# Reading a minibinder's interface with a DUF4440 protein

An aspartate on one of the target's strands stands out in a site that also offers phenylalanines, aliphatic side chains and lysines. The target is a DUF4440 domain-containing protein from the Bacteroidota/Chlorobiota group, and the binder is a 69-residue minibinder that meets it with two helices and their connecting loop.

Target sequence: MKYTFARSRSMAMTMSLLLGGLITNAQSNEQPTDIKVLTETILHLDSLFWQAYNACDVDKMATFFTDDVEFYHDKGGLTTTRATLMAVTQKGMCGNSNFRLRREPVKGSAKVFAMNNYGAILSGEHVFYILEKGKADRLDGRARFTHIWRFKDNEWKMHRVLSYDHGPALSAK

Starting binder: SIEELELKVAYFRMLQMMAPTVRAAKARGLDTPTARDYVRQFERDYREAKREYREAKRELRRIRRERGE

In silico complex, binder last:
């Protein structure tokens, strides 16, 4: 059981503090510039986040957001703050274990772009399956996503999250 | 409180996000009693949350007027 890790931001903060204030600022300017390394890093974090999402582990999901995150959804609109986003995720999307969504990225669709002195942009496509008790998972919808990942104090967190172009996963035209 | 009102607004937005998926599941046919029960519960929750959303929006507007916001 890892309760302390969700609150133990200090492990990452300690690493940042041990490097010192000037080094911390220089590391922000010197965050990985090798696009392959950056891509591997961001895709790994994205994988960990959606594992938490698919498990409805709201406490774990929270560790991936800044406290002032903004979530933009083309069907639901804007939700602001980590606290509010987690509360409504728990009550809404994660409120009934008999009917859940599972997110799956579209292989090969993800792209990662550096944002000098700030972090990275992740964009791609994902699909959602409907999980109904007693039935096989059903492919349901597809959407595009763009995540703005901030690098600060040797930590990566999502600062802005966009989910858009929601529609059926099959190309029914 | 303002926080409670804003949470009601955000909750309805989350249900709006979920609604197309639930409607698509309903349209495909629901073969199990559990799935039918879920859709009925979601539709009830949606109607209630929509009412609370409208009320919350009116109250937030009233509060902002009183504060000169």
């Amino acid at each position: 059981m890892k309760y302390t890790f969700a609150r133990s931001r200090s492990m990452a903060m300690t690493m940042s503090l041990l490097l010192g204030g000037l080094i911390t600022n220089a590391q922000s300017n010197e965050q990985p510039t090798d696009i392959k390394v950056l891509t591997e890093t961001i895709l790994h974090l994205d994988s960990l986040f959606w594992q938490a999402y698919n498990a409805c582990d709201v406490d774990k999901m929270a560790t991936f957001f800044t406290d002032d995150v903004e979530f933009y959804h083309d069907k639901g609109g804007l939700t602001t703050t980590r606290a509010t986003l987690m509360a409504v995720t728990q009550k809404g999307m994660c409120g009934n274990s008999n009917f859940r969504l599972r997110r799956e990225p579209v292989k090969g669709s993800a792209k990662v772009f550096a944002m000098n002195n700030y972090g990275a942009i992740l964009s791609g496509e994902h699909v959602f399956y409907i999980l109904e008790k007693g039935k096989a998972d059903r492919l349901d919808g597809r959407a595009r996503f763009t995540h703005i990942w901030r690098f600060k104090d040797n930590e990566w967190k999502m600062h802005r999250v966009l989910s858009y172009d929601h529609g059926p996963a099959l190309s029914a035209k | 409180s303002i926080e409670e009102l804003e949470l009601k607004v955000a909750y309805f937005r989350m249900l709006q996000m979920m609604a197309p998926t639930v409607r698509a599941a309903k349209a495909r046919g629901l073969d199990t009693p559990t799935a039918r029960d879920y859709v009925r519960q979601f539709e009830r929750d949606y109607r209630e949350a929509k009412r609370e959303y409208r009320e919350a929006k009116r109250e937030l507007r009233r509060i902002r007027r009183e504060r000169g916001e």

All structures and outcomes here are computed predictions, so real binding may differ. Each design is made from the best one so far, called the template, and compared with it.

## 1. Y11R and Y38F

In the presence of Y11R and Y38F, predicted binding appears greatly diminished. Binder Y11, on helix 1, lies against target K91, while Y38, on helix 2, meets target N96 and F99. Arginine may repel the lysine, and phenylalanine lacks tyrosine's hydroxyl, but the variant cannot be placed reliably and neither effect is isolated.

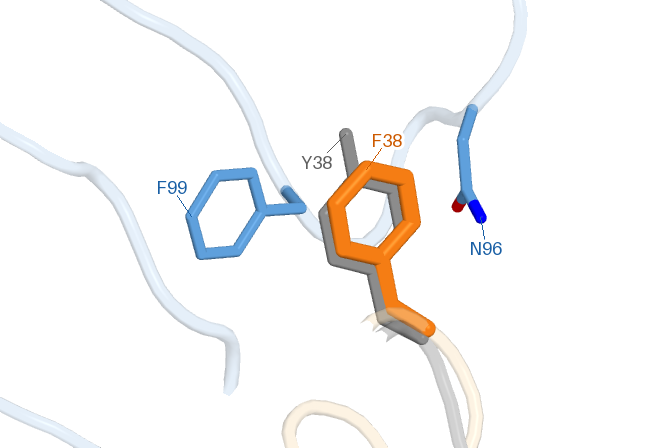
Y38F laid onto the template's pose near target N96 and F99, with the old side chain gray, the new one orange and target residues blue. Here and below, any dashes link polar atoms that lie close in one sampled model; the text follows the consensus of the predictions, so the two can differ.

## 2. T32R and Y38I

The T32R/Y38I variant's modelled grip is far looser than the template's. Binder loop residue T32 originally touches target K135, where arginine could bring like charges together. Isoleucine also removes the ring that meets target F99. Both explanations are tentative because the new arrangement is uncertain.

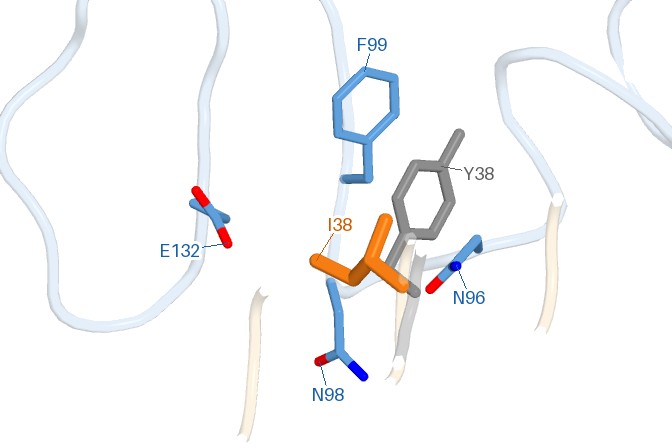
Y38I beside target N96, N98, F99 and E132.

## 3. T21E and T34N

The binder with T21E and T34N is predicted to be a much weaker hit than the template. Binder T21, on helix 1, touches target I130 and hydrogen-bonds to D140, while binder T34, on helix 2, meets target N98. No dependable pose emerges, though glutamate beside an aspartate is a plausible source of repulsion.

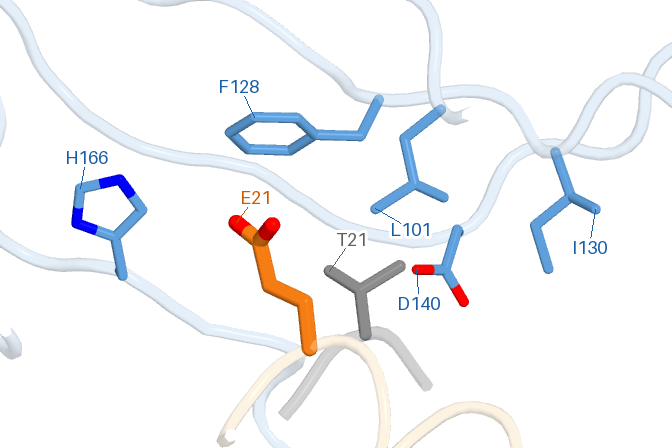
T21E among target L101, I130 and D140.

## 4. M17Q and M18Y

In simulations of the complex, the M17Q/M18Y variant is predicted to bind less favorably than the template. On helix 1, binder M17 rests against target F71 and H73, and binder M18 against target G92 and M93. A polar amide and a bulky ring may suit these surfaces less well than flexible, nonpolar methionines, but their placement is unresolved.

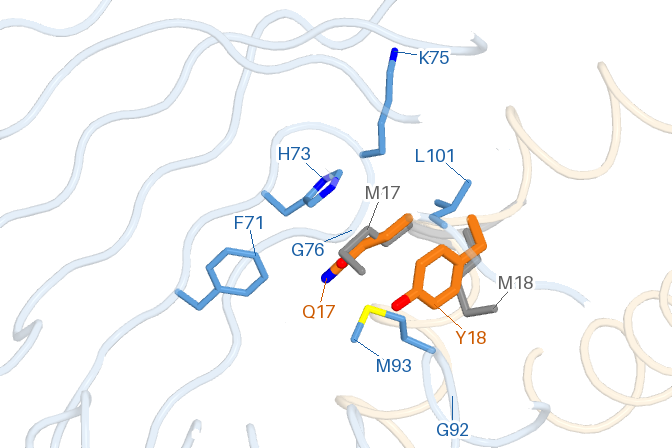
M17Q and M18Y near target F71, H73, G92 and M93.

## 5. Y38L

The Y38L variant probably binds worse, according to the prediction. Its pose is uncertain, but this single substitution isolates the binder's tyrosine. Leucine remains hydrophobic, so the loss suggests that target N96 and F99 favor something more, perhaps tyrosine's reach, flat ring or hydroxyl.

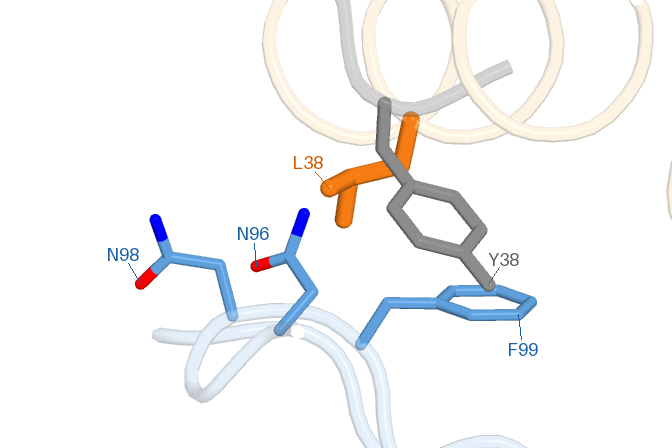
Y38L beside target N96, N98 and F99.

## 6. M17I and D31H

M17I with D31H is expected to improve binding greatly, and both enter the template. Binder I17 keeps methionine's contacts with target F71 and H73 and adds G76. In the binder's loop, H31 gives up aspartate's salt bridge to target K135, instead resting against K135 and E132 and making a backbone hydrogen bond to E132.

Elsewhere, binder G29 gains a backbone hydrogen bond to target R138, while binder M14 leaves target T89. A better-seated loop could explain the gain, although the two substitutions are not separated here.

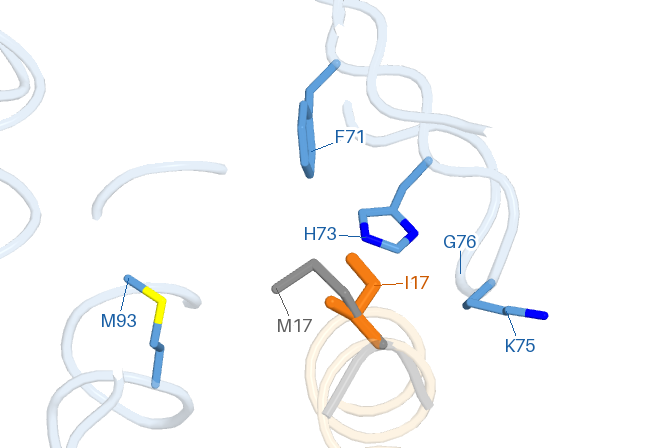
M17I near target F71, H73 and G76.

## 7. I17H

With I17H present, modelled binding appears sharply diminished. The variant has no trustworthy pose. Histidine's polar, rigid ring probably fits poorly where the binder's isoleucine lies against target F71, H73 and G76.

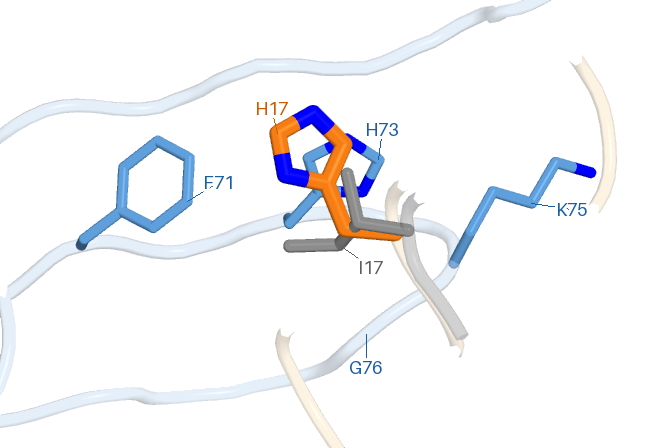
I17H beside target F71, H73, K75 and G76.

## 8. I17M and T21Y

The I17M/T21Y variant's predicted grip is much looser than before. Binder M17 retains target F71 and H73 but loses G76. At binder position 21, threonine touches target F99, L101 and I130, whereas tyrosine meets L101 and F128. The binder shifts, and its G29 and H31 lose their backbone hydrogen bonds. The large ring may be levering it out of place.

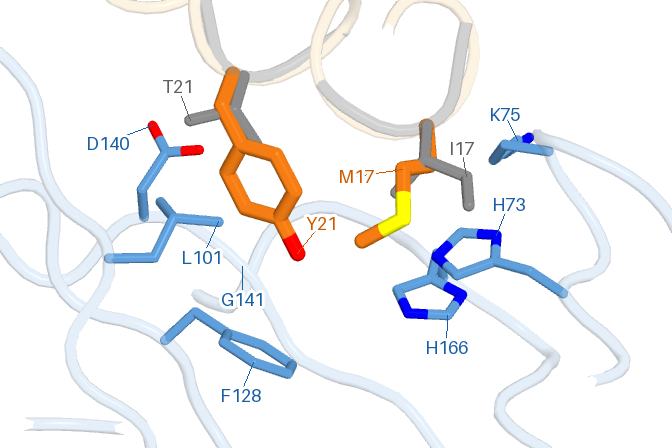
T21Y and I17M with target H73, L101, F128 and D140.

## 9. L7N and T32H

The binder with L7N and T32H is a far weaker computed hit than the template. On helix 1, L7 only grazes target T84, A87 and V88, while binder T32 now hydrogen-bonds to target E132. Histidine might disrupt that bond, and asparagine is a poorer helix former than leucine. Without a reliable pose, the cause remains open.

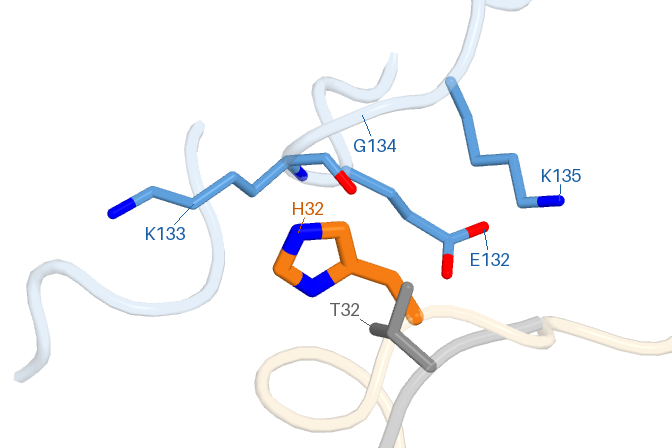
T32H laid onto the template's pose near target E132 and K135.

## 10. R28E

In the simulated complex, the R28E variant is predicted to bind far less favorably than the template. Binder R28, on helix 1, hydrogen-bonds to the backbone of target L139 despite lying near the positive R138. Reversing the charge might seem attractive, but glutamate cannot donate that bond and could be repelled by target D140. Its actual placement is unresolved.

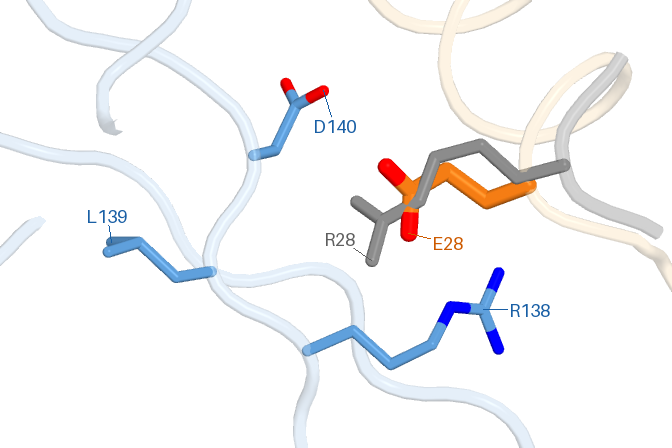
R28E near target R138, L139 and D140.

## 11. R28N

The R28N variant probably binds much worse, by the model's estimate. It too lacks a settled pose. Since a neutral replacement also fares badly, negative charge alone cannot explain both results. Arginine's long reach or positive charge may matter more than its closeness to target R138.

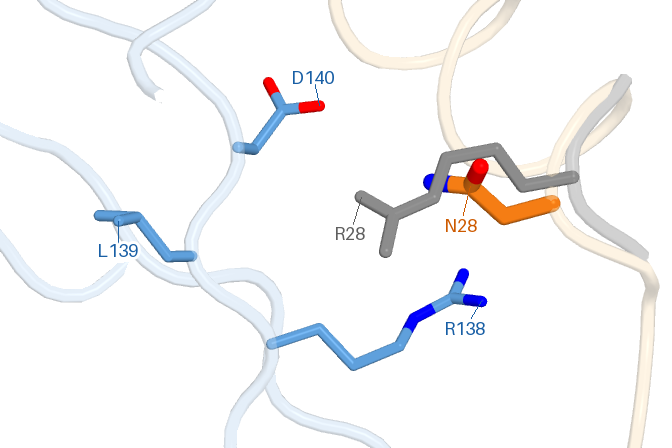
R28N laid onto the template's pose beside target R138, L139 and D140.

## 12. R13Q and A25L

R13Q with A25L is expected to improve binding, and both helix 1 substitutions are carried forward. Binder Q13 preserves arginine's contact with target G76 and its hydrogen bond to the L78 backbone, adding one to T79. Binder L25 reaches target F99 and I130, where alanine meets only F99, plausibly burying more nonpolar surface.

Target F99 also gains binder T34 and loses T21, and the backbone hydrogen bonds from binder G29 and H31 disappear. Either substitution could account for the net gain.

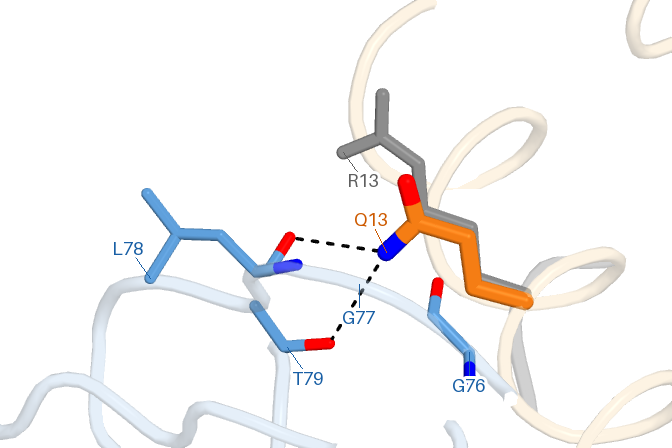
R13Q alongside target G76, G77, L78 and T79.

## 13. I17M

In the presence of I17M, predicted binding appears essentially unaffected, and the template keeps isoleucine. Methionine holds target F71 and H73 but loses G76, while binder M14 regains target T89. Either nonpolar side chain seems adequate. This hints that D31H matters in design 6, although the surrounding sequence has since changed.

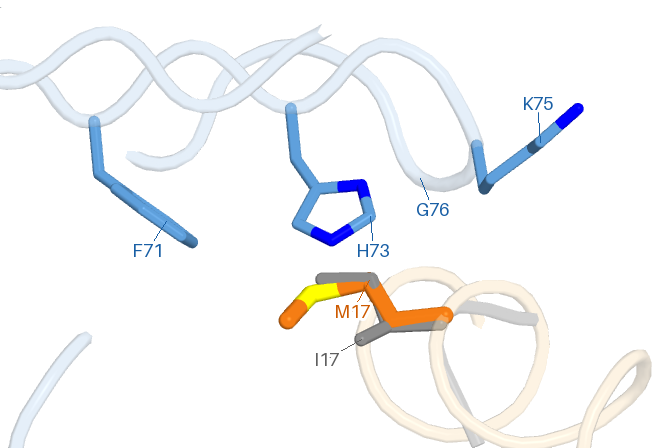
I17M beside target F71, H73 and G76.

## 14. A10I and T21N

The A10I/T21N variant's computed grip is far looser than before. Binder A10, on helix 1, only skims target T79, T84 and V88, yet isoleucine could crowd them. Asparagine may fail to reproduce the way binder T21 both touches target I130 and hydrogen-bonds to D140. The pose is too uncertain to distinguish these possibilities.

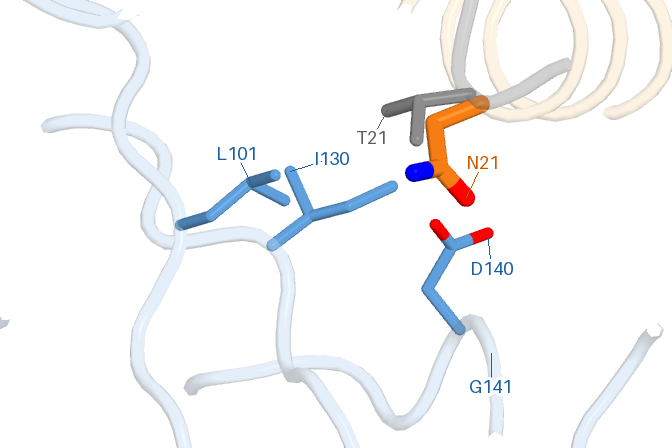
T21N laid onto the template's pose near target L101, I130 and D140.

## 15. R28K and A35S

The binder with R28K and A35S is predicted to be a weaker hit than the template. Binder R28 lies against target R138, whereas lysine finds no lasting partner. On helix 2, serine turns alanine's marginal contact with target F99 into a fuller one. Losing arginine's broad guanidinium group may outweigh that gain.

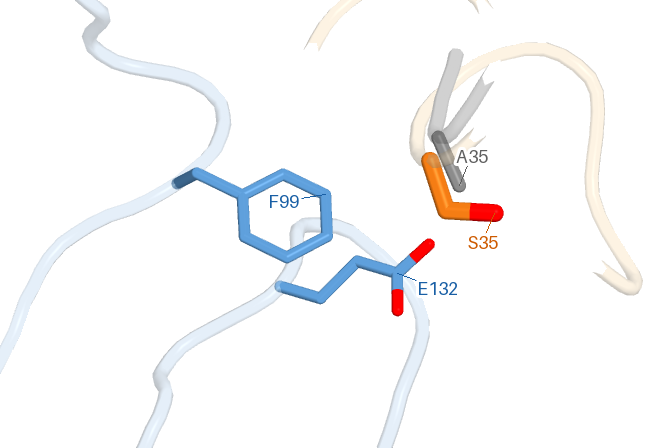
A35S beside target F99 and E132.

## 16. A24R

In simulations, the A24R variant is predicted to bind more favorably than the template, and it becomes the new template. Alanine on helix 1 scarcely reaches target D140, while arginine forms a salt bridge with it and rests against P168. Binder T32 and T34 also settle against target E132. The gain belongs to this one substitution, probably through its added reach and complementary charge.

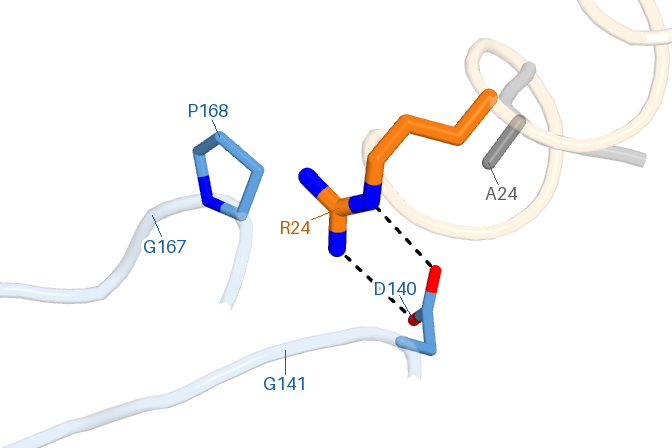
A24R near target D140, G167 and P168.

## 17. R24A and R28K

The R24A/R28K variant probably binds worse, as modelled. Both binder arginines form salt bridges with target D140 in the template. Alanine now hardly reaches it, and lysine merely brushes target L170. Binder T32 also loses packing against target E132, and contacts around binder M14 and M18 rearrange. The missing salt bridges are the likeliest explanation.

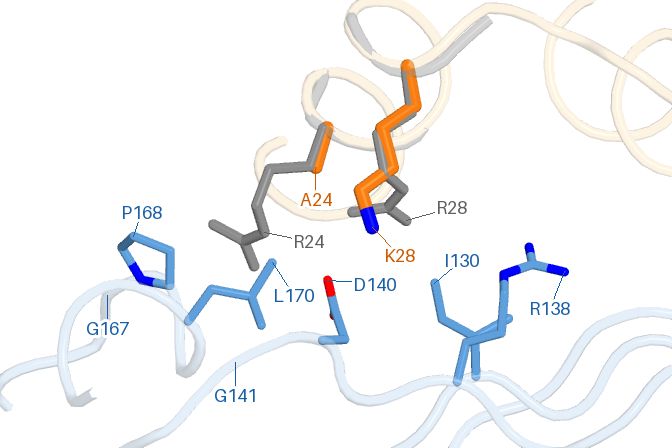
R24A and R28K with target R138, D140, P168 and L170.

## 18. L30A and T34N

L30A with T34N is expected to leave binding about as it is, so the template stays. Binder loop position 30 has no persistent target contact in either form. Binder N34 keeps target N98 but loses E132, while binder A35 gains target F99. This tolerance points toward T21E as the main problem in design 3, though the templates differ.

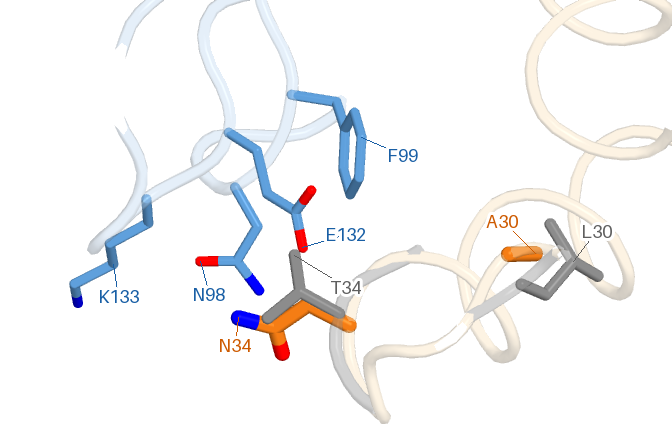
T34N and L30A with target N98, F99 and E132.

## What the target favors

The best overall is design 16, which carries R13Q, M17I, A24R, A25L and D31H. It is predicted to bind far better than the start, with a confidently modelled interface.

Final binder: SIEELELKVAYFQMLQIMAPTVRRLKARGLHTPTARDYVRQFERDYREAKREYREAKRELRRIRRERGE

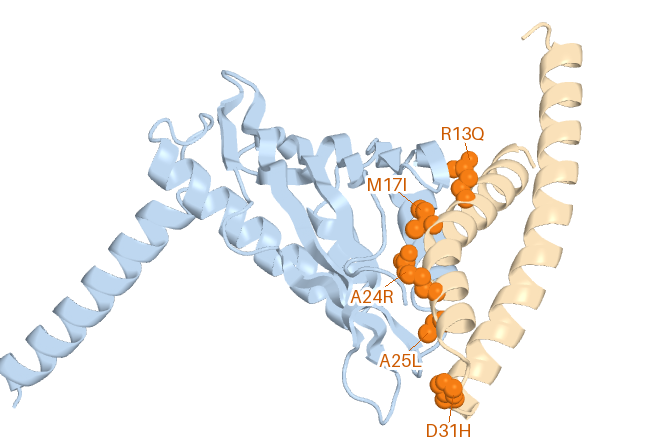
The whole final complex, with the target pale blue, the binder pale orange and side chains that differ from the start as orange spheres.

The predictions favor a largely nonpolar face on binder helix 1: isoleucine or methionine at 17 against target F71 and H73, with methionines at 14 and 18 nearby. Leucine at 25, covering target F99 and I130, is favored jointly with glutamine at 13, which hydrogen-bonds to the target backbone. Histidine at 31 also arrives in a favorable pair, though the final contacts do not explain its role. On helix 2, tyrosine at 38 is preferred against target N96 and F99.

Around target D140, the predictions favor a small hydrogen-bonding threonine at binder position 21 and long, positive arginines at 24 and 28. Binder positions 30 and 34 appear more forgiving. The clearest things to avoid are histidine at 17, glutamate or asparagine at 28, and leucine at 38. Paired substitutions also argue, less directly, against lysine at 28 and against acidic, amide or bulky aromatic side chains at 21.